Edits to a nanobody directed at a ubiquinol-cytochrome C chaperone family protein

Target, from Chthonobacter (possibly a single domain): MILNLFGKRGPDPVADLYVAITAEARRPDYFARMGVPDTVEGRFELLMLMTGLVLARLNGAGGPHQDEARRLSEAFFDDMDRTLREIGVGDPSMPKKMKKIAGAFFGRTGAYQQALGSADQAALERALRRNIYEGTGDEAFEMIRSGGSAPPVSADDVAALSVHVRRIAAALSATPAEAIVAGPFAFPAPDLPSTDQTP

Starting nanobody: QVQLQESGGGLVQPGGSLRLSCAASGSTSNVKFMGWYRQAPGKQREPVAISYSERINNYAEPVKGRFTISRDNAQNKVYLQMNSLKPEDTAVYYCWLEFGIFILESWGQGTQVTVSS

This is the structural model for those sequences.
């Protein structure tokens, strides 16, 4: 796609899709209303979740969308590489760290997809609770881990995020893969009451 | 290392307009996201508008349609055009930058916006 000559859309719709995913992962509702820890680790786990949902959808669509899925994961890993360089990770250690991050990312993506497909409705809540709310202490992310304390985990918060993740997965399934990329995909808004309820 | 300077705040009547400006100086070559947060008296700081790229911006629900964020990447500036201002918009507005995925943030000192008749 070539739109940049007239100040229109950028040249790579997969790159725009990735930016839309990062914008969704920054929505304040996840942190303020669903209790995702507003720490570097919690923000990053949420980004991996959202990226993984879209990635799995594109891979499942097959054909040319598998190349789009590969490009989406590359956009994520390029972002991680840049981020690690900004905090001081040097060239000699980068390949090993990126391999660990890729393993963690694809492992989480697989776990969420298995939970979403499970007859056990609580499986997704357990995966979200473990990865997003409690943190796994994954060595791959030691360089970005903050020293802040996490709030106590609320079962209501985990359930709210679980419901919303299922809504996203359903919206992805109902959207043609070409529209996910070309649009890019518009994430459904969380079904939560307004934070301003004054009369 | 990065310093943020806001300007454009002030007192304005309901229905009025203000344009906030933020200039970034220092080590700005890897700025990824730019935005505005606000903090009203007795409330927590909340996001107002965030520019994720030249084409992708997010706005808090109460300001959608009234506020517009824009960025000048060449000058490392971000702007917030605020129209149809309401008393509920009264707050200290903070410029915000992010250099990596959720890791390195810089904040301005804030500029007061007061909307009252």
């Amino acid at each position: 796609m070539i739109l940049n000559l007239f100040g229109k859309r950028g040249p790579d719709p997969v790159a725009d899709l990735y930016v839309a995913i990062t914008a969704e992962a920054r929505r304040p509702d996840y942190f303020a209303r669903m209790g995702v820890p507003d720490t570097v680790e919690g923000r990053f786990e949420l980004l991996m979740l959202m990226t993984g949902l879209v990635l799995a959808r594109l891979n499942g669509a097959g054909g040319p969308h598998q190349d789009e899925a590969r490009r989406l994961s590359e956009a994520f890993f390029d972002d991680m590489d840049r981020t690690l360089r900004e905090i001081g990770v040097g060239d000699p250690s980068m390949p090993k760290k990126m391999k660990k991050i890729a393993g963690a990312f694809f492992g989480r993506t697989g776990a969420y997809q298995q939970a979403l497909g499970s007859a056990d409705q609580a499986a997704l809540e357990r995966a979200l609770r473990r990865n997003i709310y409690e943190g796994t202490g994954d060595e791959a992310f030691e360089m970005i881990r903050s020293g802040g304390s996490a709030p106590p985990v609320s079962a209501d918060d985990v359930a709210a995020l679980s419901v919303h993740v299922r809504r996203i997965a359903a919206a992805l399934s109902a959207t043609p893969a070409e529209a996910i990329v070309a649009g890019p995909f518009a994430f459904p808004a969380p079904d939560l009451p307004s934070t301003d309820q004054t009369p | 290392q990065v310093q943020l300077q806001e300007s454009g705040g002030g007192l304005v009547q309901p229905g009025g307009s203000l344009r906030l400006s933020c200039a970034a100086s220092g080590s700005t070559s890897n700025v990824k996201f730019m935005g505005w947060y606000r903090q009203a008296p007795g409330k927590q700081r909340e996001p107002v508008a965030i520019s994720y790229s030249e084409r992708i911006n997010n706005y808090a629900e109460p300001v959608k349609g009234r506020f517009t964020i824009s960025r000048d990447n060449a000058q490392n500036k971000v702007y917030l055009q605020m129209n149809s201002l309401k008393p509920e918009d009264t707050a200290v507005y903070y410029c915000w930058l992010e250099f990596g995925i959720f890791i390195l943030e810089s904040w301005g000192q804030g500029t007061q916006v007061t909307v009252s008749s």

Residues are numbered sequentially along each chain, not by an antibody scheme. All structures and binding effects described here were computed, not measured.

The site was largely helical. In the starting model, the nanobody's CDR3 laid Ile101, Phe102 and Ile103 against a nonpolar patch that included the target's Val40, Phe44, Leu47 and Ile87. Around it, binder residues Glu98, Glu105, Lys32 and Arg55 formed salt bridges with target residues Arg26, Arg43, Asp79 and Asp16, respectively. Each mutant was compared with the parent sequence, the best design up to that point.

1. Tyrosine in place of Trp96, with proline in place of Phe102, was predicted to destabilize the complex. Trp96 had only grazed the target's Arg26, whereas Phe102 had rested on Arg26, Arg43 and Leu47. The mutant could not be placed reliably, and the two edits' effects could not be separated.

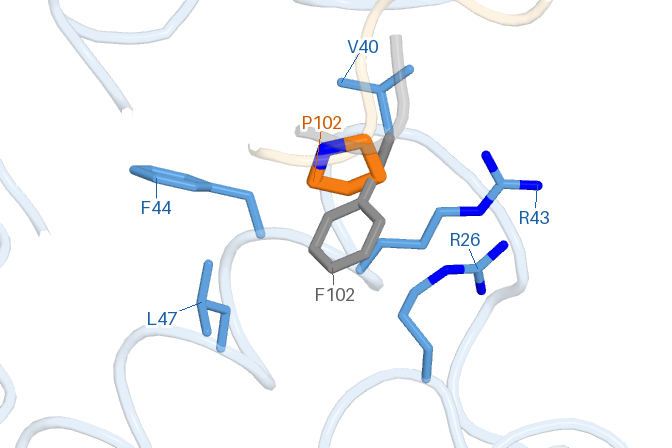
Proline in place of Phe102 near the target's Arg26, Arg43 and Leu47, with the old side chain gray, the new one orange and target residues blue. The close-ups each come from a single predicted structure, whose polar contacts are dashed; the text counts only contacts that most of the models share.

2. Tyrosine in place of Ile101 was predicted to be destabilizing. Isoleucine had packed against the target's Phe44, Leu47 and Asp79, and its backbone had hydrogen-bonded to Thr83. The larger ring may have lacked room in this version of the loop, although the mutant's position was too uncertain to tell.

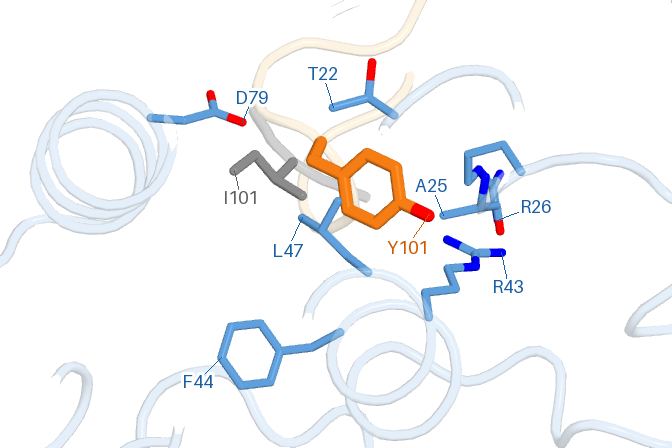
Tyrosine in place of Ile101, with target residues Phe44, Leu47 and Asp79.

3. With arginine in place of Gly100, predicted stability fell. Glycine had made only marginal contact with the target's Thr83. No dependable binding arrangement emerged for the mutant, so its contacts offered no explanation.

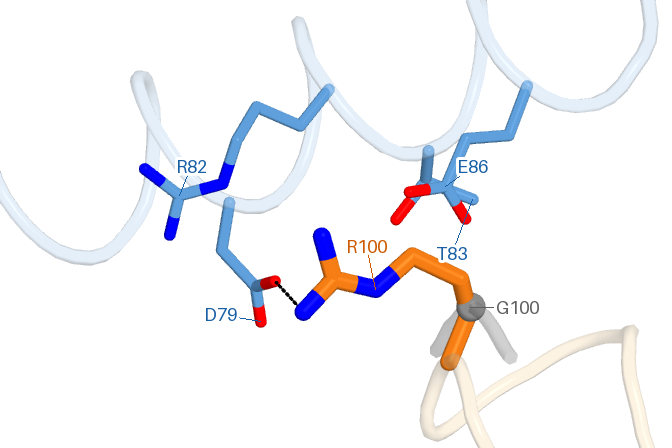
Arginine in place of Gly100, beside the target's Asp79, Arg82, Thr83 and Glu86.

4. Tyrosine in place of Phe102, with proline in place of Leu104, was predicted to destabilize the complex greatly. The original residues had contacted the target's Arg26, Arg43, Leu47 and Glu86, but the mutant's placement was uncertain. A buried hydroxyl or a constrained backbone could each have been responsible.

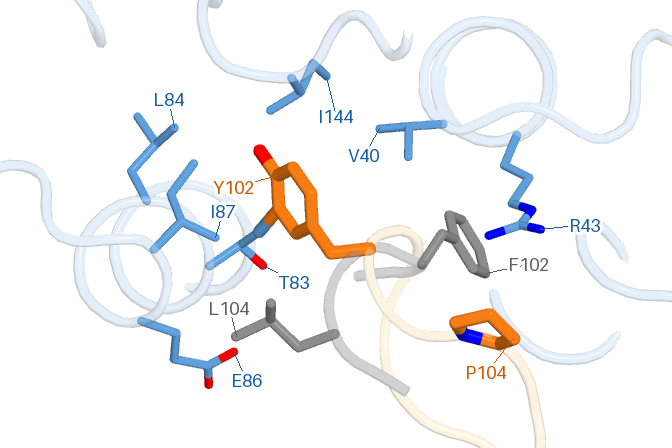
Tyrosine in place of Phe102 and proline in place of Leu104, near the target's Val40, Arg43, Glu86 and Ile87.

5. Methionine in place of Phe33, in CDR1, lowered the predicted stability. The ring had lain against the target's Thr22. Methionine touched Arg26 instead, and the binder's Ile103 lost contact with the target's Val40. A flexible chain probably supported the interface less well than a flat ring.

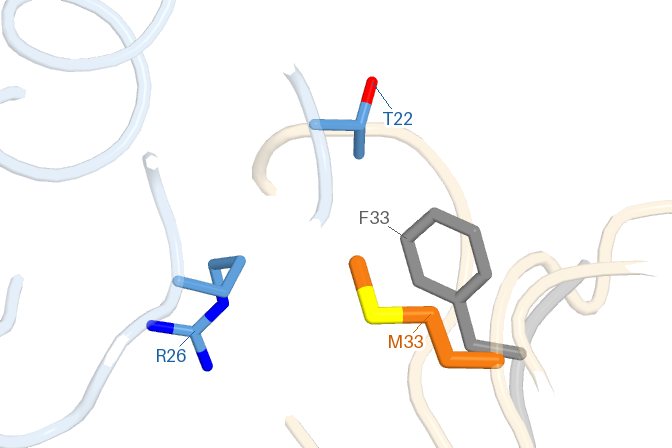
Methionine in place of Phe33, with the target's Thr22 and Arg26.

6. Proline in place of Ile56, in CDR2, was predicted to stabilize the complex greatly, and this mutant became the parent sequence. Isoleucine had touched the target's Val19, whereas proline made no lasting contact and the nanobody shifted. The binder's Tyr37 gained hydrogen bonds to the target's Arg26 and Asp38, and Phe33 reached Arg26. The hydrogen bond from Asn30 to the target's Glu86 and the salt bridge from Arg55 to Asp16 disappeared. The benefit was probably indirect, arising from the new seating.

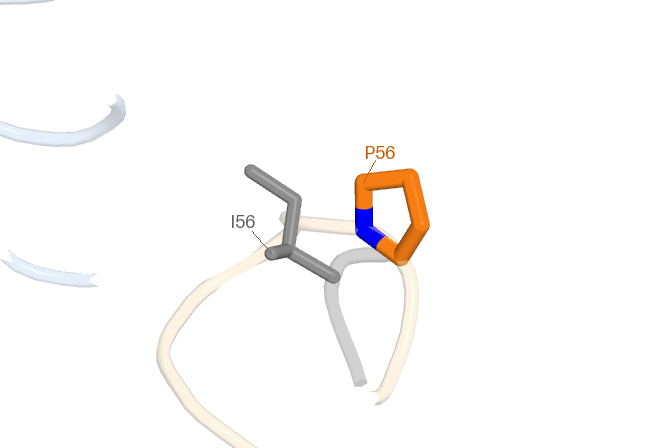
Proline in place of Ile56, with the old binder overlaid on the new pose and no target residue near enough to be drawn.

7. Aspartate in place of Ile101 was predicted to destabilize the complex. It hydrogen-bonded to the target's Tyr18 and touched Met80, but gave up isoleucine's contact with Leu47 and sat close to the negative Asp79. Repulsion and the loss of nonpolar packing probably outweighed the new bond.

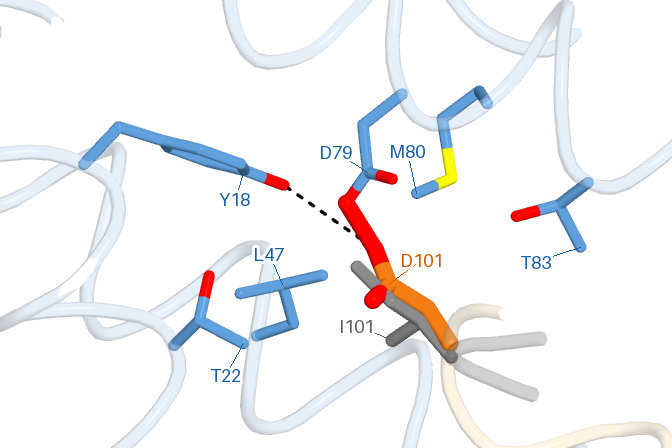
Aspartate in place of Ile101, among the target's Tyr18, Leu47, Asp79 and Met80.

8. For leucine in place of Phe33, a large destabilization was predicted. The ring had by then covered the target's Thr22 and Arg26, and the mutant had no trustworthy docked position. Together with the methionine result, this suggested that nonpolar character alone was insufficient here.

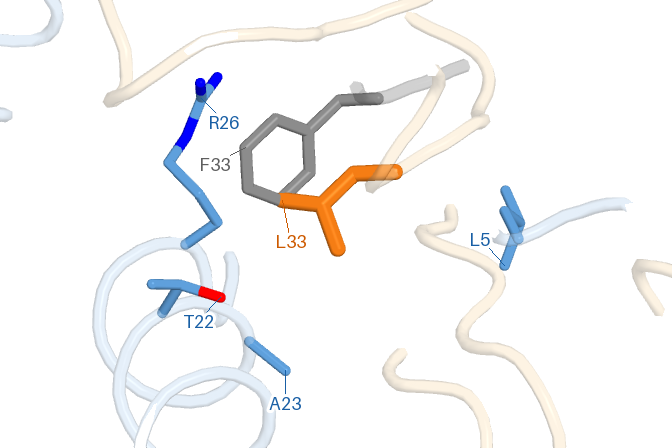
Leucine in place of Phe33, near the target's Thr22, Ala23 and Arg26.

9. Arginine in place of Gly100, now alongside Pro56, was predicted to stabilize the complex and was carried forward. Glycine had merely brushed the target's Thr83 and Glu86. Arginine formed a salt bridge with Asp79 and hydrogen bonds to its backbone and to Thr83, despite the nearby positive Arg82. Elsewhere, the binder's Tyr37 traded a hydrogen bond to Arg26 for one to Arg43. The contrast with mutant 3 suggested that the shifted pose let arginine use this acidic patch.

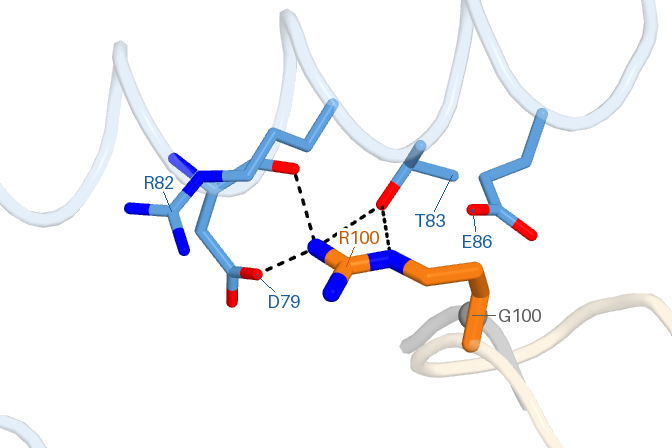
Arginine in place of Gly100, with the target's Asp79, Arg82, Thr83 and Glu86.

10. Tyrosine in place of Ile101, combined with glycine in place of Phe102, raised the predicted stability, giving a new parent sequence. Isoleucine had touched only the target's Leu47, while Phe102 had occupied the patch around Arg43, Phe44 and Leu47. Tyrosine took over those three contacts, added Thr22, Ala25 and Arg26, and hydrogen-bonded to the backbone of Ala25 and Arg43. The Gly102 backbone also bonded to Arg43. Removing one ring plausibly made room for the other, although this parent also differed from that of mutant 2 at positions 56 and 100.

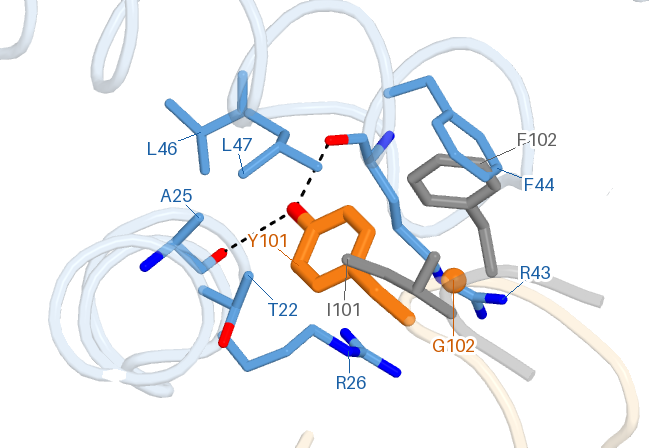
Tyrosine in place of Ile101 and glycine in place of Phe102, with the target's Ala25, Arg26, Arg43, Phe44 and Leu47.

11. Serine in place of Tyr52 left the predicted stability essentially unchanged and was not retained. Tyrosine had rested on the target's Ala23 and hydrogen-bonded to its backbone. Serine made no persistent contact, but the binder's Arg55 moved against Ala23, perhaps compensating.

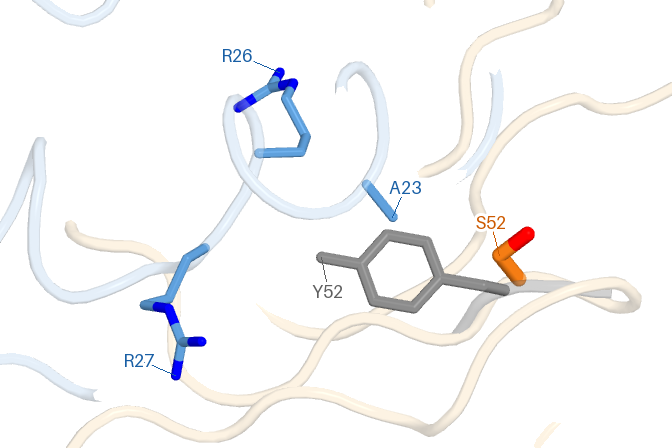
Serine in place of Tyr52, near the target's Ala23, Arg26 and Arg27.

12. Arginine in place of Ile103 was predicted to be strongly destabilizing. Isoleucine had fitted against the target's Val40, Thr83 and Ile144. Arginine kept Ile144, touched Ile87 and bonded to the backbone of Arg145, but lost the other two contacts. A long, charged side chain probably suited this mostly nonpolar surface poorly.

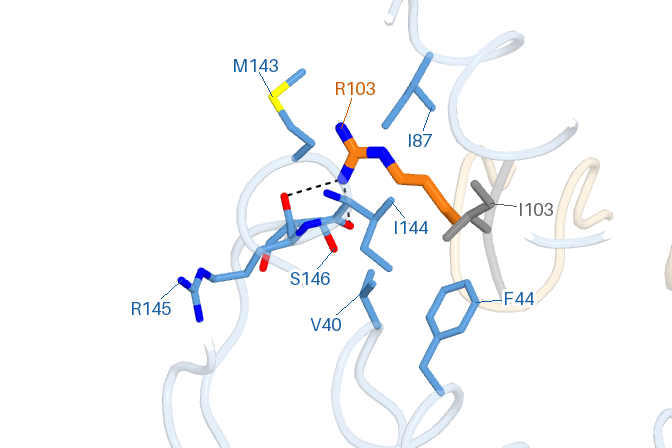
Arginine in place of Ile103, with the target's Val40, Ile87, Ile144 and Arg145.

13. Isoleucine in place of Asn58, with tryptophan in place of Leu104, sharply reduced the predicted stability. Position 58 moved from the target's Arg27 to Ala23, and tryptophan added Glu86 to leucine's contact with Ile87. The binder's Lys32 left the target's Thr22 for Asp79. These exchanges did not clearly explain the loss or implicate either edit.

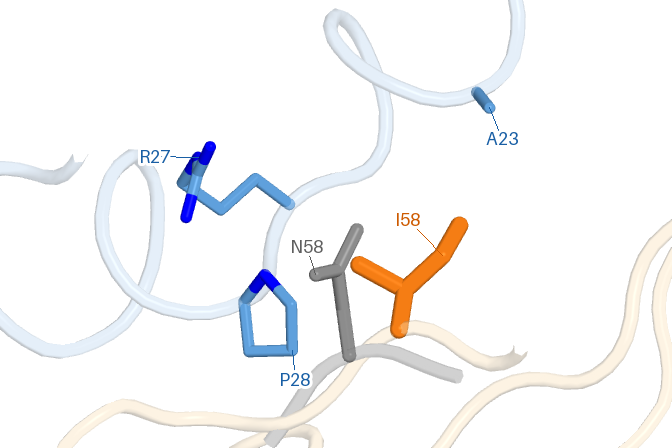
Isoleucine in place of Asn58, near the target's Ala23, Arg27 and Pro28.

14. Proline in place of Arg100, with phenylalanine in place of Leu104, was predicted to destabilize the complex greatly. Arginine had by then formed salt bridges with both Asp79 and Glu86 of the target, whereas proline only lay against Thr83 and Glu86. Phenylalanine kept leucine's contact with Ile87. The lost charge pairing was a plausible cause, but neither edit was tested alone.

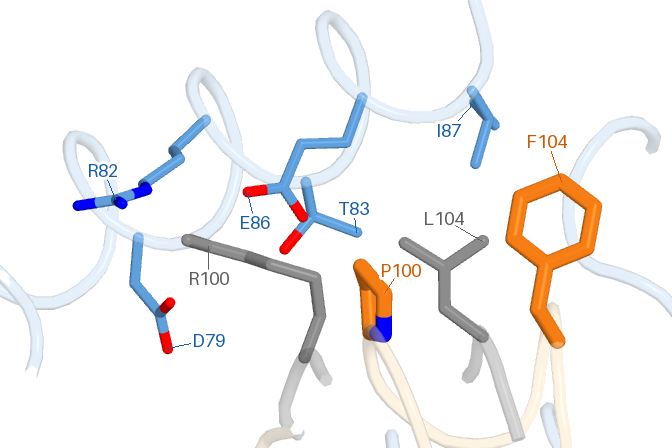
Proline in place of Arg100 and phenylalanine in place of Leu104, with the target's Asp79, Thr83, Glu86 and Ile87.

15. Valine in place of Tyr101 produced a large predicted destabilization. Of tyrosine's target contacts only Leu47 remained, and the hydrogen bonds to the target backbone were gone. With glycine next door, valine was probably too small to fill the space.

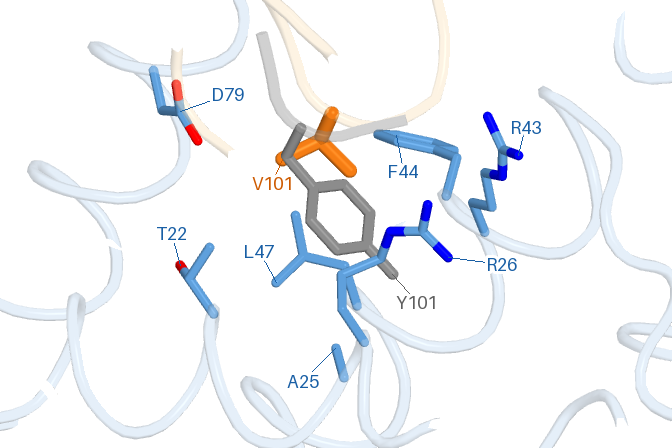
Valine in place of Tyr101, with the target's Thr22, Ala25, Arg26, Arg43, Phe44 and Leu47.

The best design was mutant 10, carrying Pro56, Arg100, Tyr101 and Gly102. Its interface was modelled with confidence, and its complex was predicted to be far more stable than the starting one.

Final nanobody: QVQLQESGGGLVQPGGSLRLSCAASGSTSNVKFMGWYRQAPGKQREPVAISYSERPNNYAEPVKGRFTISRDNAQNKVYLQMNSLKPEDTAVYYCWLEFRYGILESWGQGTQVTVSS

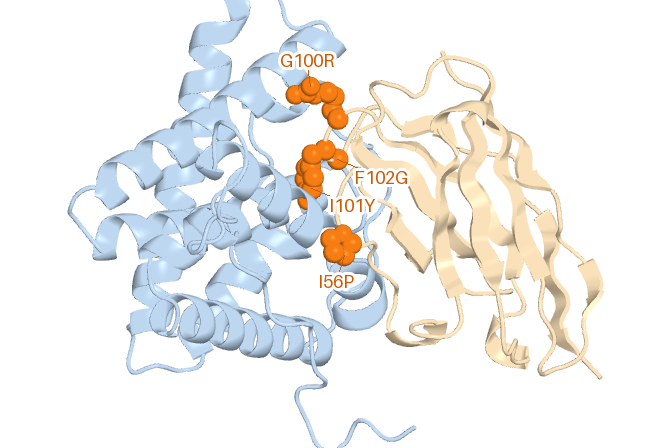
The whole final complex, with the target pale blue, the binder pale orange and side chains that differ from the start as orange spheres.

The predictions favored a binder that filled the target's Arg26, Arg43, Phe44 and Leu47 patch with one aromatic ring, best supplied by Tyr101 beside Gly102. They also favored phenylalanine at binder position 33, nonpolar isoleucine at 103 and, once Pro56 had reseated the nanobody, arginine at 100 facing the target's Asp79 and Glu86. The binder's Glu98 and Glu105 paired with the target's Arg26 and Arg43 but were never varied, while Tyr52 appeared dispensable. The predictions argued against aspartate or valine at 101, arginine at 103, and methionine or leucine at 33. Every replacement of Leu104 fared poorly, though always in company with a second edit.